Engineer: The surface this binder covers takes in the target's N-terminal strand, one face of a helix, and the loop and strand just after that helix. The target is a YbjN domain-containing protein from Rhodobacterales, possibly a single domain of it, and the binder is a 64-residue minibinder.

Target sequence: MRFTTTLAGAALATTLGGAAMAENVLASDPQTFVNFFFEEGIPAQLTADAVGDPLIEFRDGDETRALFFYDCTDNTDCLSVQFYVGYKIDGSVSLEQLNEWNSGERRFTRAYAADDGALRMEMDVATSLDGISFRDFSDLMSLWLDRIDEFEEFIGW

Starting binder: HYTKQELFEAYAEYEGLDASEYSYEMLGAGWDAETDEYTLEIHVAPNDPDDTSPVDVTIDYKQP

In silico complex, binder last:
Amino acid sequence: MRFTTTLAGAALATTLGGAAMAENVLASDPQTFVNFFFEEGIPAQLTADAVGDPLIEFRDGDETRALFFYDCTDNTDCLSVQFYVGYKIDGSVSLEQLNEWNSGERRFTRAYAADDGALRMEMDVATSLDGISFRDFSDLMSLWLDRIDEFEEFIGW
Amino acid sequence: HYTKQELFEAYAEYEGLDASEYSYEMLGAGWDAETDEYTLEIHVAPNDPDDTSPVDVTIDYKQP
């Protein structure tokens, strides 16, 4: 371990009197999601997508998963995030099969075929300006990871 | 995986501080996928408001 110490900015107060509040994730502050993943014991890295919007890559076993940021202004002040997976398979999935996924008991996710035939599954989470708690986001992430396993089985991945 | 409490206690030991006399707040965390190196940033202040010189500490580490 290495320790680098600096004086906290001159006369900096440590808290505003509410430091014991539950922590929230905010799409307007992508670092809050990195902090969330740290608390979950999940390696995560903040980077940028092809258009410069924030992107978080996080580890799920041997897989790297993506959390995209949306409703951004000039690549910042985003209001929502999206969990995303994409698959290229050797067969095809009909619109009827995708409708079975979307209309079934698998709430919170949507699945579709892209123009290039890739299969996509997405889960959008709005945080707006107030955010959502780490506890609520943990439940959403757990559901998302379960949906990945279910969708991979559903498409024969 | 190290917790923030364990990392704060490691800092206190390194500095020869009594960890029970200080509080900390997480400022940020990071992981570099290429190097597999982790960073925790904390704000450390004495519990006694008459003590001075709160500090920001960057802890660079690897998981065991």
């Amino acid at each position: 371990m290495r320790f680098t110490t600096t004086l906290a900015g001159a006369a900096l107060a440590t808290t505003l009197g509410g430091a014991a509040m539950a922590e929230n994730v905010l799409a307007s502050d992508p670092q809050t999601f990195v902090n969330f993943f740290f608390e979950e014991g999940i390696p995560a890295q903040l980077t940028a997508d092809a258009v410069g919007d924030p992107l978080i890559e996080f580890r799920d076993g041997d897989e790297t998963r993506a959390l995209f940021f949306y409703d951004c202004t000039d690549n910042t002040d985003c209001l929502s995030v999206q969990f995303y997976v994409g698959y290229k398979i050797d067969g095809s999935v009909s619109l009827e099969q995708l409708n079975e996924w979307n209309s079934g008991e698998r709430r919170f996710t949507r699945a579709y075929a892209a123009d290039d035939g890739a299969l996509r599954m997405e889960m959008d989470v709005a945080t707006s300006l107030d955010g959502i708690s780490f506890r609520d986001f943990s439940d959403l992430m757990s559901l998302w990871l379960d949906r990945i396993d279910e969708f991979e089985e559903f498409i024969g991945w | 995986h190290y917790t923030k409490q364990e990392l704060f206690e490691a800092y206190a030991e390194y500095e020869g501080l009594d960890a029970s006399e200080y509080s900390y707040e997480m400022l940020g965390a990071g992981w570099d996928a290429e190097t597999d190196e982790y960073t925790l940033e904390i704000h450390v202040a004495p519990n006694d408001p008459d003590d001075t010189s709160p500090v920001d500490v960057t802890i660079d580490y690897k998981q065991p």

How do they fit together?

Analyst: Structures and outcomes here are all model predictions, and experiments might show something different. The binder's third strand pairs backbone to backbone with the target's R2, T4 and T6. Its helix lies against the target's M1, F3, F38 and E39, while its first strand runs across the target's Q31, N35 and F38 to P43, A44 and R59. The starting design is the first running best.

Engineer: What's the effect of A10E on binding?

Analyst: Neutral, by prediction. A10 in the binder's helix rests against the target's M1, and glutamate keeps that contact. There seems to be room for a longer, charged side chain, but no reward for it. The running best stays.

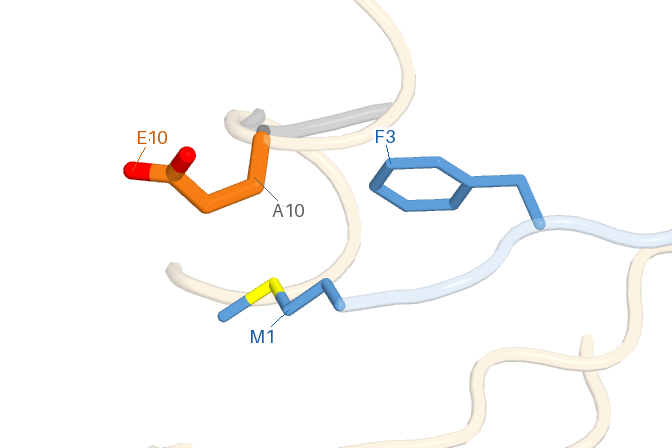
A10E beside the target's M1 and F3, with the old side chain gray, the new one orange and target residues blue. Throughout, dashed lines are the polar contacts of just the one model drawn; the discussion ignores those that don't recur across predictions.

Engineer: Would D60A help or hurt the interaction?

Analyst: It is predicted to hurt. D60, on the binder's third strand, lies against the target's R2, shares a backbone hydrogen bond with it and forms a salt bridge to it. Alanine keeps the packing and the backbone bond, so the missing charge pair is the likely cost. D60 stays.

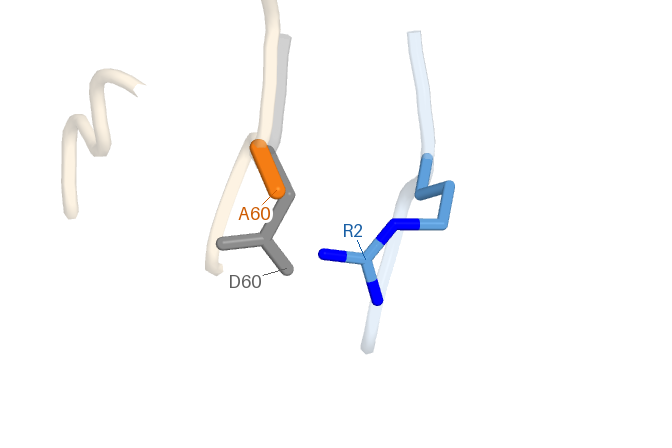
D60A with the target's R2.

Engineer: Does the A29S+A33V+A45L+I59M design show enhanced affinity over the running best?

Analyst: No, predicted affinity is greatly diminished, and no reliable bound arrangement emerges. On the binder's first strand, A29 hydrogen-bonds through its backbone to the target's Q31 and N35 and sits against F38. On the third, I59 meets the target's F3. The binder's loop residue A33 only grazes the target's Q45, and its A45 has no lasting contact. Disturbing the nonpolar fit at 29 or 59 could explain the loss, but no single substitution can be blamed. None is kept.

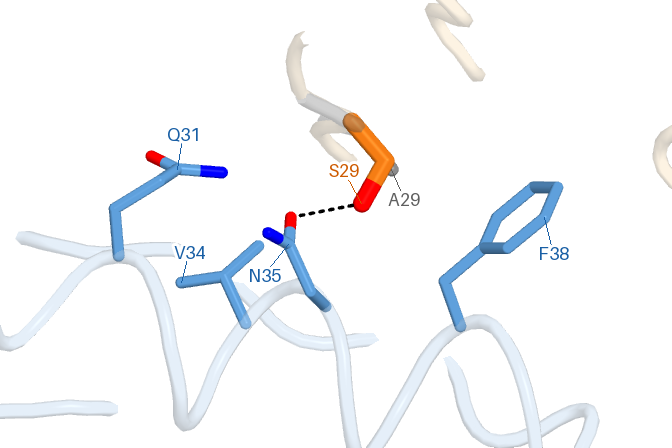
A29S with the target's Q31, V34, N35 and F38.

Engineer: Assuming Y2Q were built, would it beat the running best?

Analyst: Probably not; it is expected to fall far short. Y2, in the binder's opening loop, lies against the target's M1, and with glutamine the complex has no dependable placement. An aromatic ring offers methionine a broad surface that a flexible amide may be unable to replace. Y2 stays.

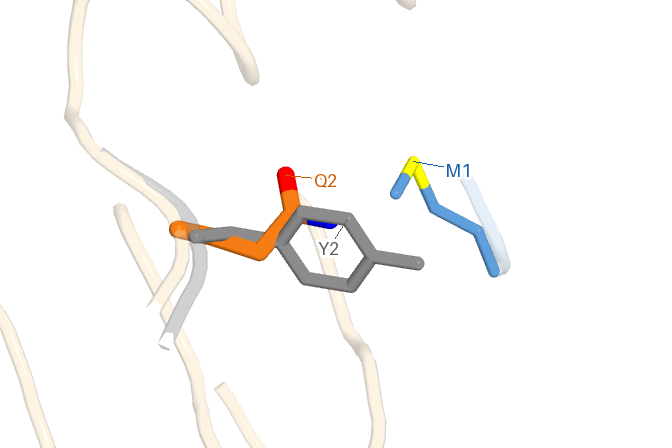
Y2Q with the target's M1.

Engineer: Pick the right word for K4M's binding: stronger or weaker?

Analyst: Weaker, and by a wide predicted margin. K4 in the binder's helix packs against the target's F38 and E39 and makes a salt bridge with E39. Methionine has similar reach but no charge, and how this design would dock is uncertain. That suggests the positive tip matters, so lysine stays.

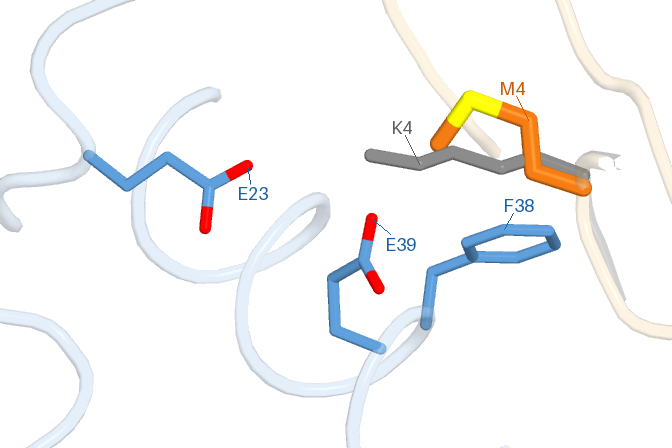
K4M with the target's E23, F38 and E39.

Engineer: What's the effect of Y11F+Y14E+V55W+D60F?

Analyst: Strongly negative in the prediction, with no trustworthy complex to inspect. The binder's helix tyrosines Y11 and Y14 both touch the target's F3, and its third-strand V55 lies along the target's T5, T6 and L7. This design removes a ring beside F3, adds bulk at the strand pairing and gives up the binder's D60 charge. Any of those could contribute, and the whole set is dropped.

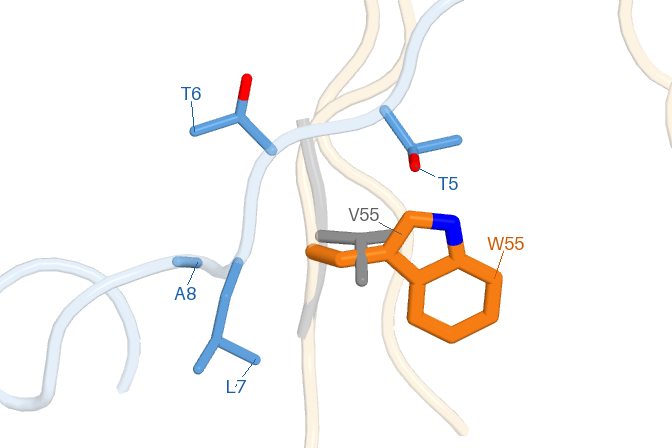
V55W with the target's T5, T6, L7 and A8.

Engineer: Would A10V+A29L+S53D+Y61I help or hurt?

Analyst: Hurt, badly, according to the model, which cannot place this design with any certainty. Before the change, the binder's A10 meets the target's M1, its loop residue S53 brushes the target's L7, and its third-strand Y61 brushes M1 and F38. Leucine at binder position 29 might crowd the close approach to the target's helix, though both designs that alter A29 carry other substitutions. The running best is unchanged.

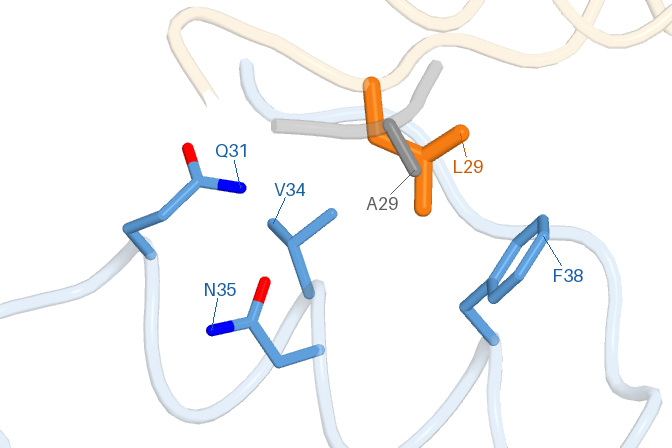
A29L with the target's Q31, V34, N35 and F38.

Engineer: Does D56L show enhanced affinity over the running best?

Analyst: No, computed affinity is comparable. D56 on the binder's third strand makes a backbone hydrogen bond with the target's T6 and touches A8. Leucine keeps the bond and loses the A8 contact, while the binder's H1 picks up the target's P43. The backbone appears to do the main work at 56. Aspartate stays.

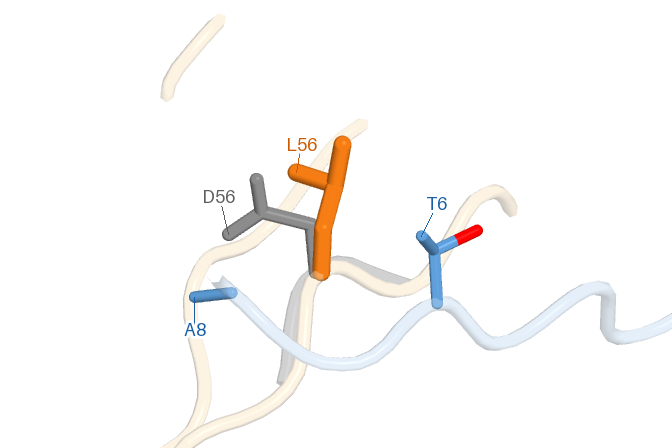
D56L with the target's T6 and A8.

Engineer: Assuming H1K were built, would it beat the running best?

Analyst: Probably not; the prediction has it falling short. The binder's first residue rests against G41 in the target's loop whether it is histidine or lysine, so the contacts don't explain the loss. H1 is retained.

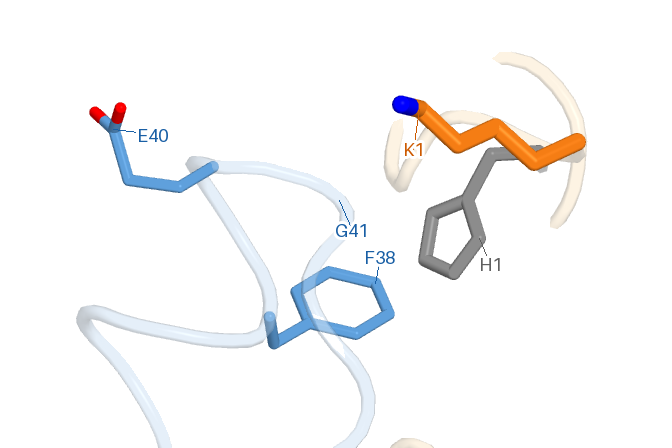
H1K with the target's F38, E40 and G41.

Engineer: Stronger or weaker for K4R+L27K+D56P+D60S?

Analyst: Weaker, as modelled. Arginine at binder position 4 forms salt bridges with the target's E23 and E39 but leaves F38. Lysine at 27, on the first strand, loses a faint touch on the target's N35. Proline at 56 keeps a backbone bond to the target's T6 but loses A8, and serine at 60 gives up the salt bridge to the target's R2.

Elsewhere, the binder's Y11, E25 and P54 gain contacts with the target's T5, L16 and T14 respectively, while P54 loses its backbone bond to A8. The missing charge at 60 fits the D60A result, but its share can't be separated out. Nothing is kept.

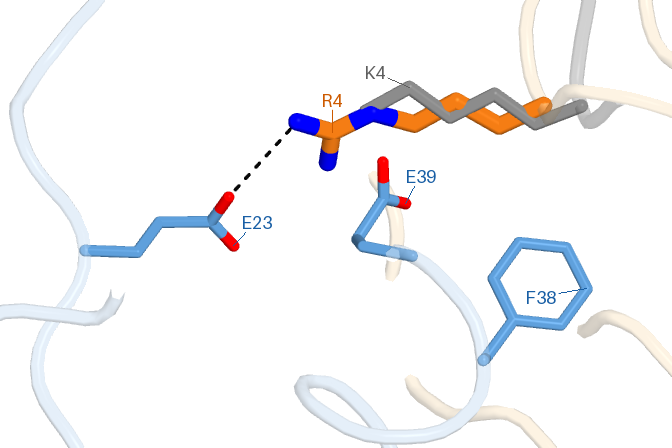
K4R with the target's E23, F38 and E39.

Engineer: What's the effect of L27K alone?

Analyst: Neutral, the model says. Leucine and lysine both just skim the target's N35, so this position seems peripheral. That also makes L27K an unlikely sole cause of the previous loss. Leucine stays.

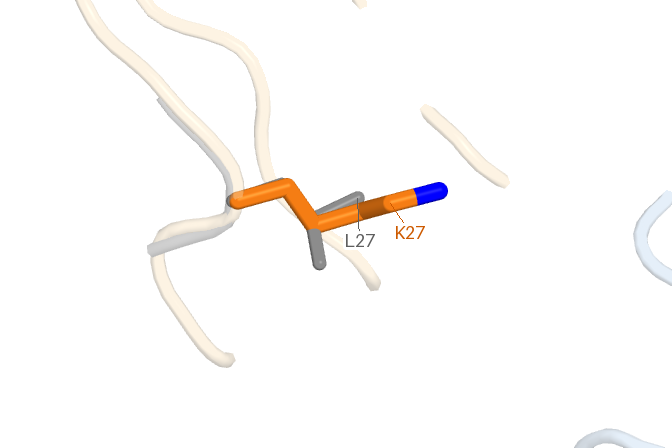
L27K, with no target residue close enough to be drawn.

Engineer: Would L7V help or hurt?

Analyst: It is expected to hurt a great deal. L7 in the binder's helix touches both M1 and F38 of the target, linking the strand and helix parts of the site. With valine, no convincing bound arrangement appears. Valine is shorter and less suited to helices, so it may fail to span that gap or unsettle the helix. L7 stays.

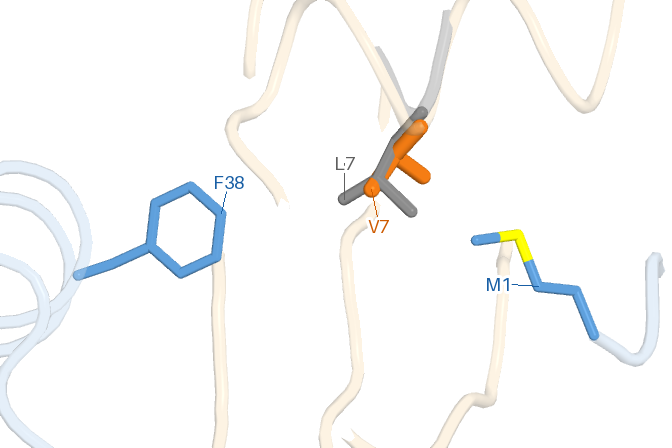
L7V with the target's M1 and F38.

Engineer: Does L40V show enhanced affinity over the running best?

Analyst: Yes, predicted affinity is enhanced. Position 40, on the binder's second strand, touches the target's F38 with either side chain. With valine, the binder's Y38 also reaches that ring and its I59 reaches the target's M1, although its K4 loses contact with F38. Valine suits strands, and its smaller size may let its neighbours settle closer. This design becomes the running best.

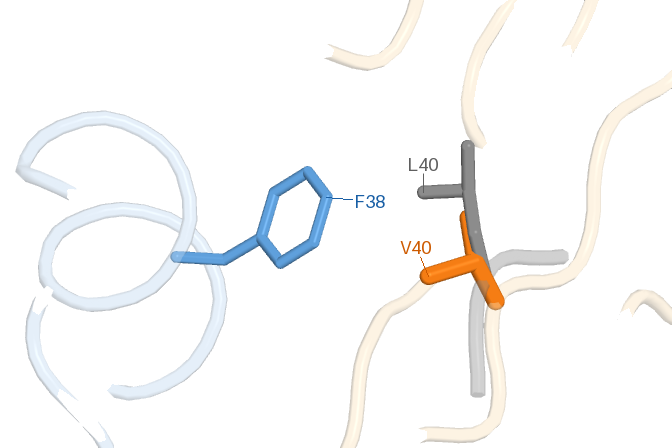
L40V with the target's F38.

Engineer: Assuming Q63H were built on top of that, would it beat the running best?

Analyst: Most likely, yes, going by the prediction. Q63, in the binder's closing loop, has no persistent contact, whereas histidine lightly touches the target's P43. A ring can sit well against proline, but so faint a contact only partly explains the gain. Q63H is carried forward with L40V.

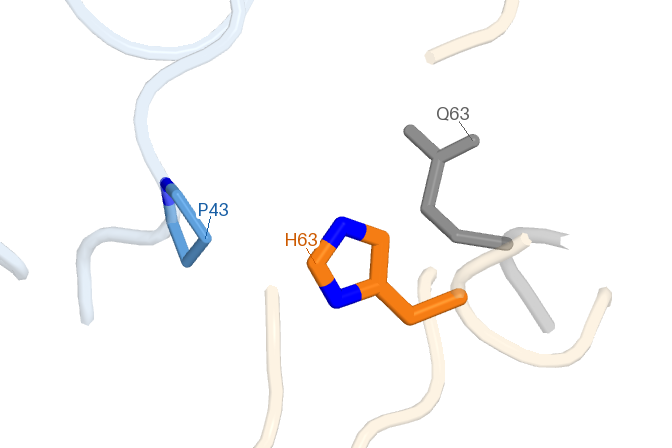
Q63H with the target's P43.

Engineer: Pick the word for M26F+Y38W+P54A+D56E: stronger or weaker?

Analyst: Stronger, as computed. On the binder's first strand, F26 keeps methionine's contacts with the target's N35 and F38. On the second, W38 extends tyrosine's contact with the target's F38 to I42 and P43. The binder's loop residue A54 and third-strand E56 keep their backbone bonds to the target's A8 and T6 respectively, though both stop packing against A8.

The binder's H1 also leaves the target's F38, moving its hydrogen bond to the backbone of E39. The binder's L7 regains the target's F38, and Y11 takes up a contact with the target's T5 that V55 loses. Wider nonpolar coverage by tryptophan is a plausible reason for the gain, but it isn't tested alone. All four join the running best.

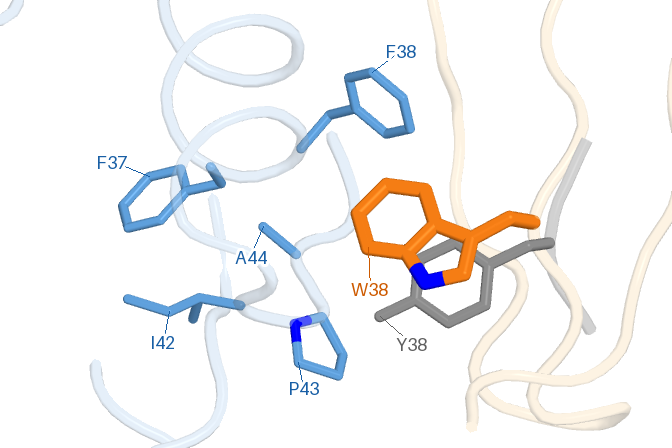
Y38W with the target's F37, F38, I42, P43 and A44.

Engineer: What's the effect of Y61E?

Analyst: Negative, and the predicted drop is large. The binder's Y61 now packs against the target's M1, while glutamate only brushes M1 and F38. The binder's H1 loses its bond to the target's E39, and W38 trades the target's I42 for F37. The binder's A10 does gain M1. Replacing a ring with a charge probably suits this nonpolar patch poorly, so Y61 stays.

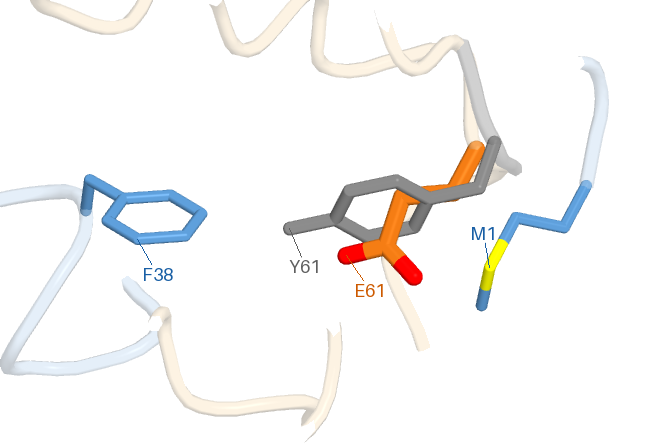
Y61E with the target's M1 and F38.

Engineer: Would E25M help or hurt?

Analyst: Hurt, and heavily, in the model. E25 on the binder's first strand has no stable contact. Methionine reaches the target's T15, and the binder's A10 gains the target's M1. However, the binder's H1 loses its bond to the target's E39, and H63 comes off P43. The binder may shift slightly, though these changes hardly account for so large a loss. E25 stays.

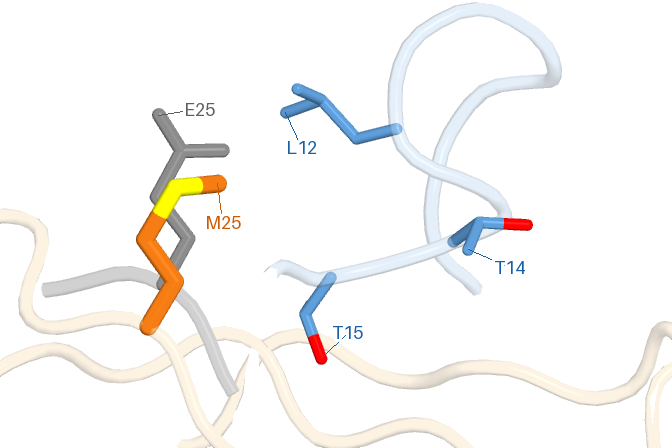
E25M with the target's L12, T14 and T15.

Engineer: Does W31Y show enhanced affinity over the running best?

Analyst: No, it is predicted to be comparable. W31 on the binder's first strand covers the target's P43, A44, Q45 and R59. Tyrosine keeps P43 and A44 and hydrogen-bonds to R59, while the backbone of the binder's A33 bonds to Q45. The polar gains may offset the smaller ring. Tryptophan stays.

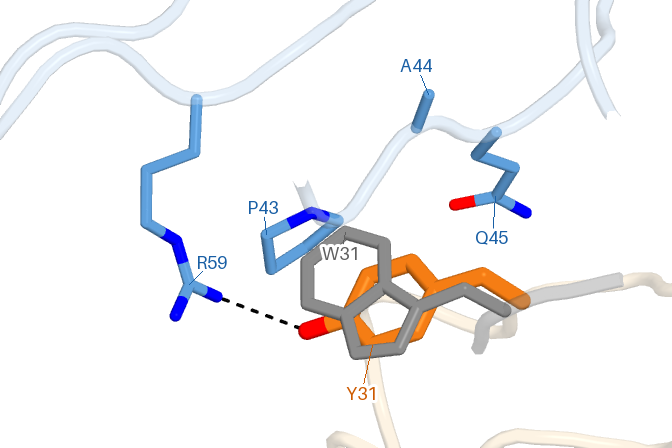
W31Y with the target's P43, A44, Q45 and R59.

Engineer: Assuming Y14H were built, would it beat the running best?

Analyst: Probably not; they're expected to be even. Either ring in the binder's helix meets the target's F3. The binder's V55 gains the target's T5 as its Y11 and V57 lose it. A smaller ring seems sufficient here, and the running best keeps tyrosine.

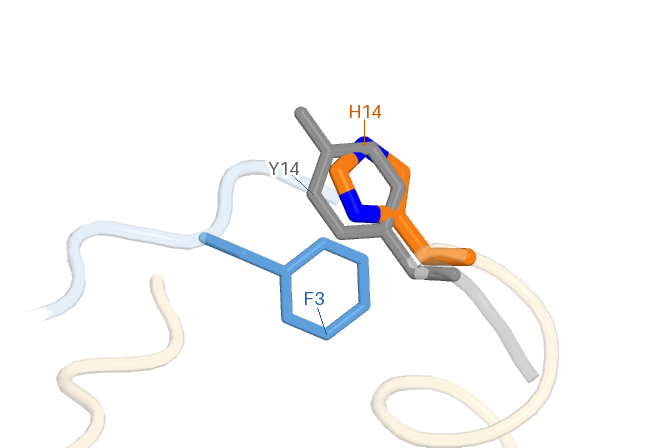
Y14H with the target's F3.

Engineer: Which design is best overall?

Analyst: The one carrying M26F+Y38W+L40V+P54A+D56E+Q63H. It is predicted to bind far better than the start, with a well-defined modelled interface.

Final binder: HYTKQELFEAYAEYEGLDASEYSYEFLGAGWDAETDEWTVEIHVAPNDPDDTSAVEVTIDYKHP

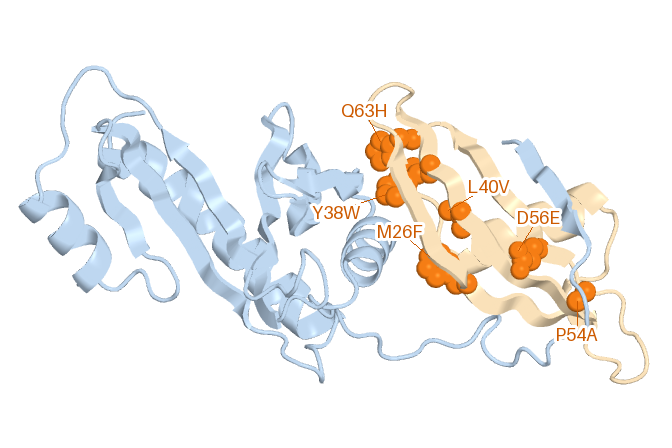
The whole final complex, with the target pale blue, the binder pale orange and the side chains that differ from the start as orange spheres.

Engineer: So what does this target want from a binder?

Analyst: The predictions favor a paired strand flanked by nonpolar packing. Binder positions 54, 56, 58 and 60 make backbone bonds to the target's A8, T6, T4 and R2, and the side chain at 56 can vary. Around the target's M1 and F3, they favor binder rings at 2 and 61 and leucine at 7, with Y11, I59 and either tyrosine or histidine at 14 completing the cover.

Against the target's F38, the favored design has valine at binder position 40, alanine at 29 and aromatics at 26 and 38, though only the valine is tested alone. Near the target's P43, either tryptophan or tyrosine serves at binder position 31, and histidine is preferred to glutamine at 63.

The predictions also favor a positive charge at binder position 4, facing the target's E39 and E23, and aspartate at 60 beside the target's R2. In the final model, though, the salt bridge to R2 comes from the binder's E37, while its D36 pairs with the target's R59.

They argue against removing the charges at binder positions 4 and 60, shortening L7, swapping Y2 or Y61 for nonaromatic polar residues, and putting lysine at 1 or methionine at 25. Positions 10 and 27 accept a charge with no predicted gain or loss.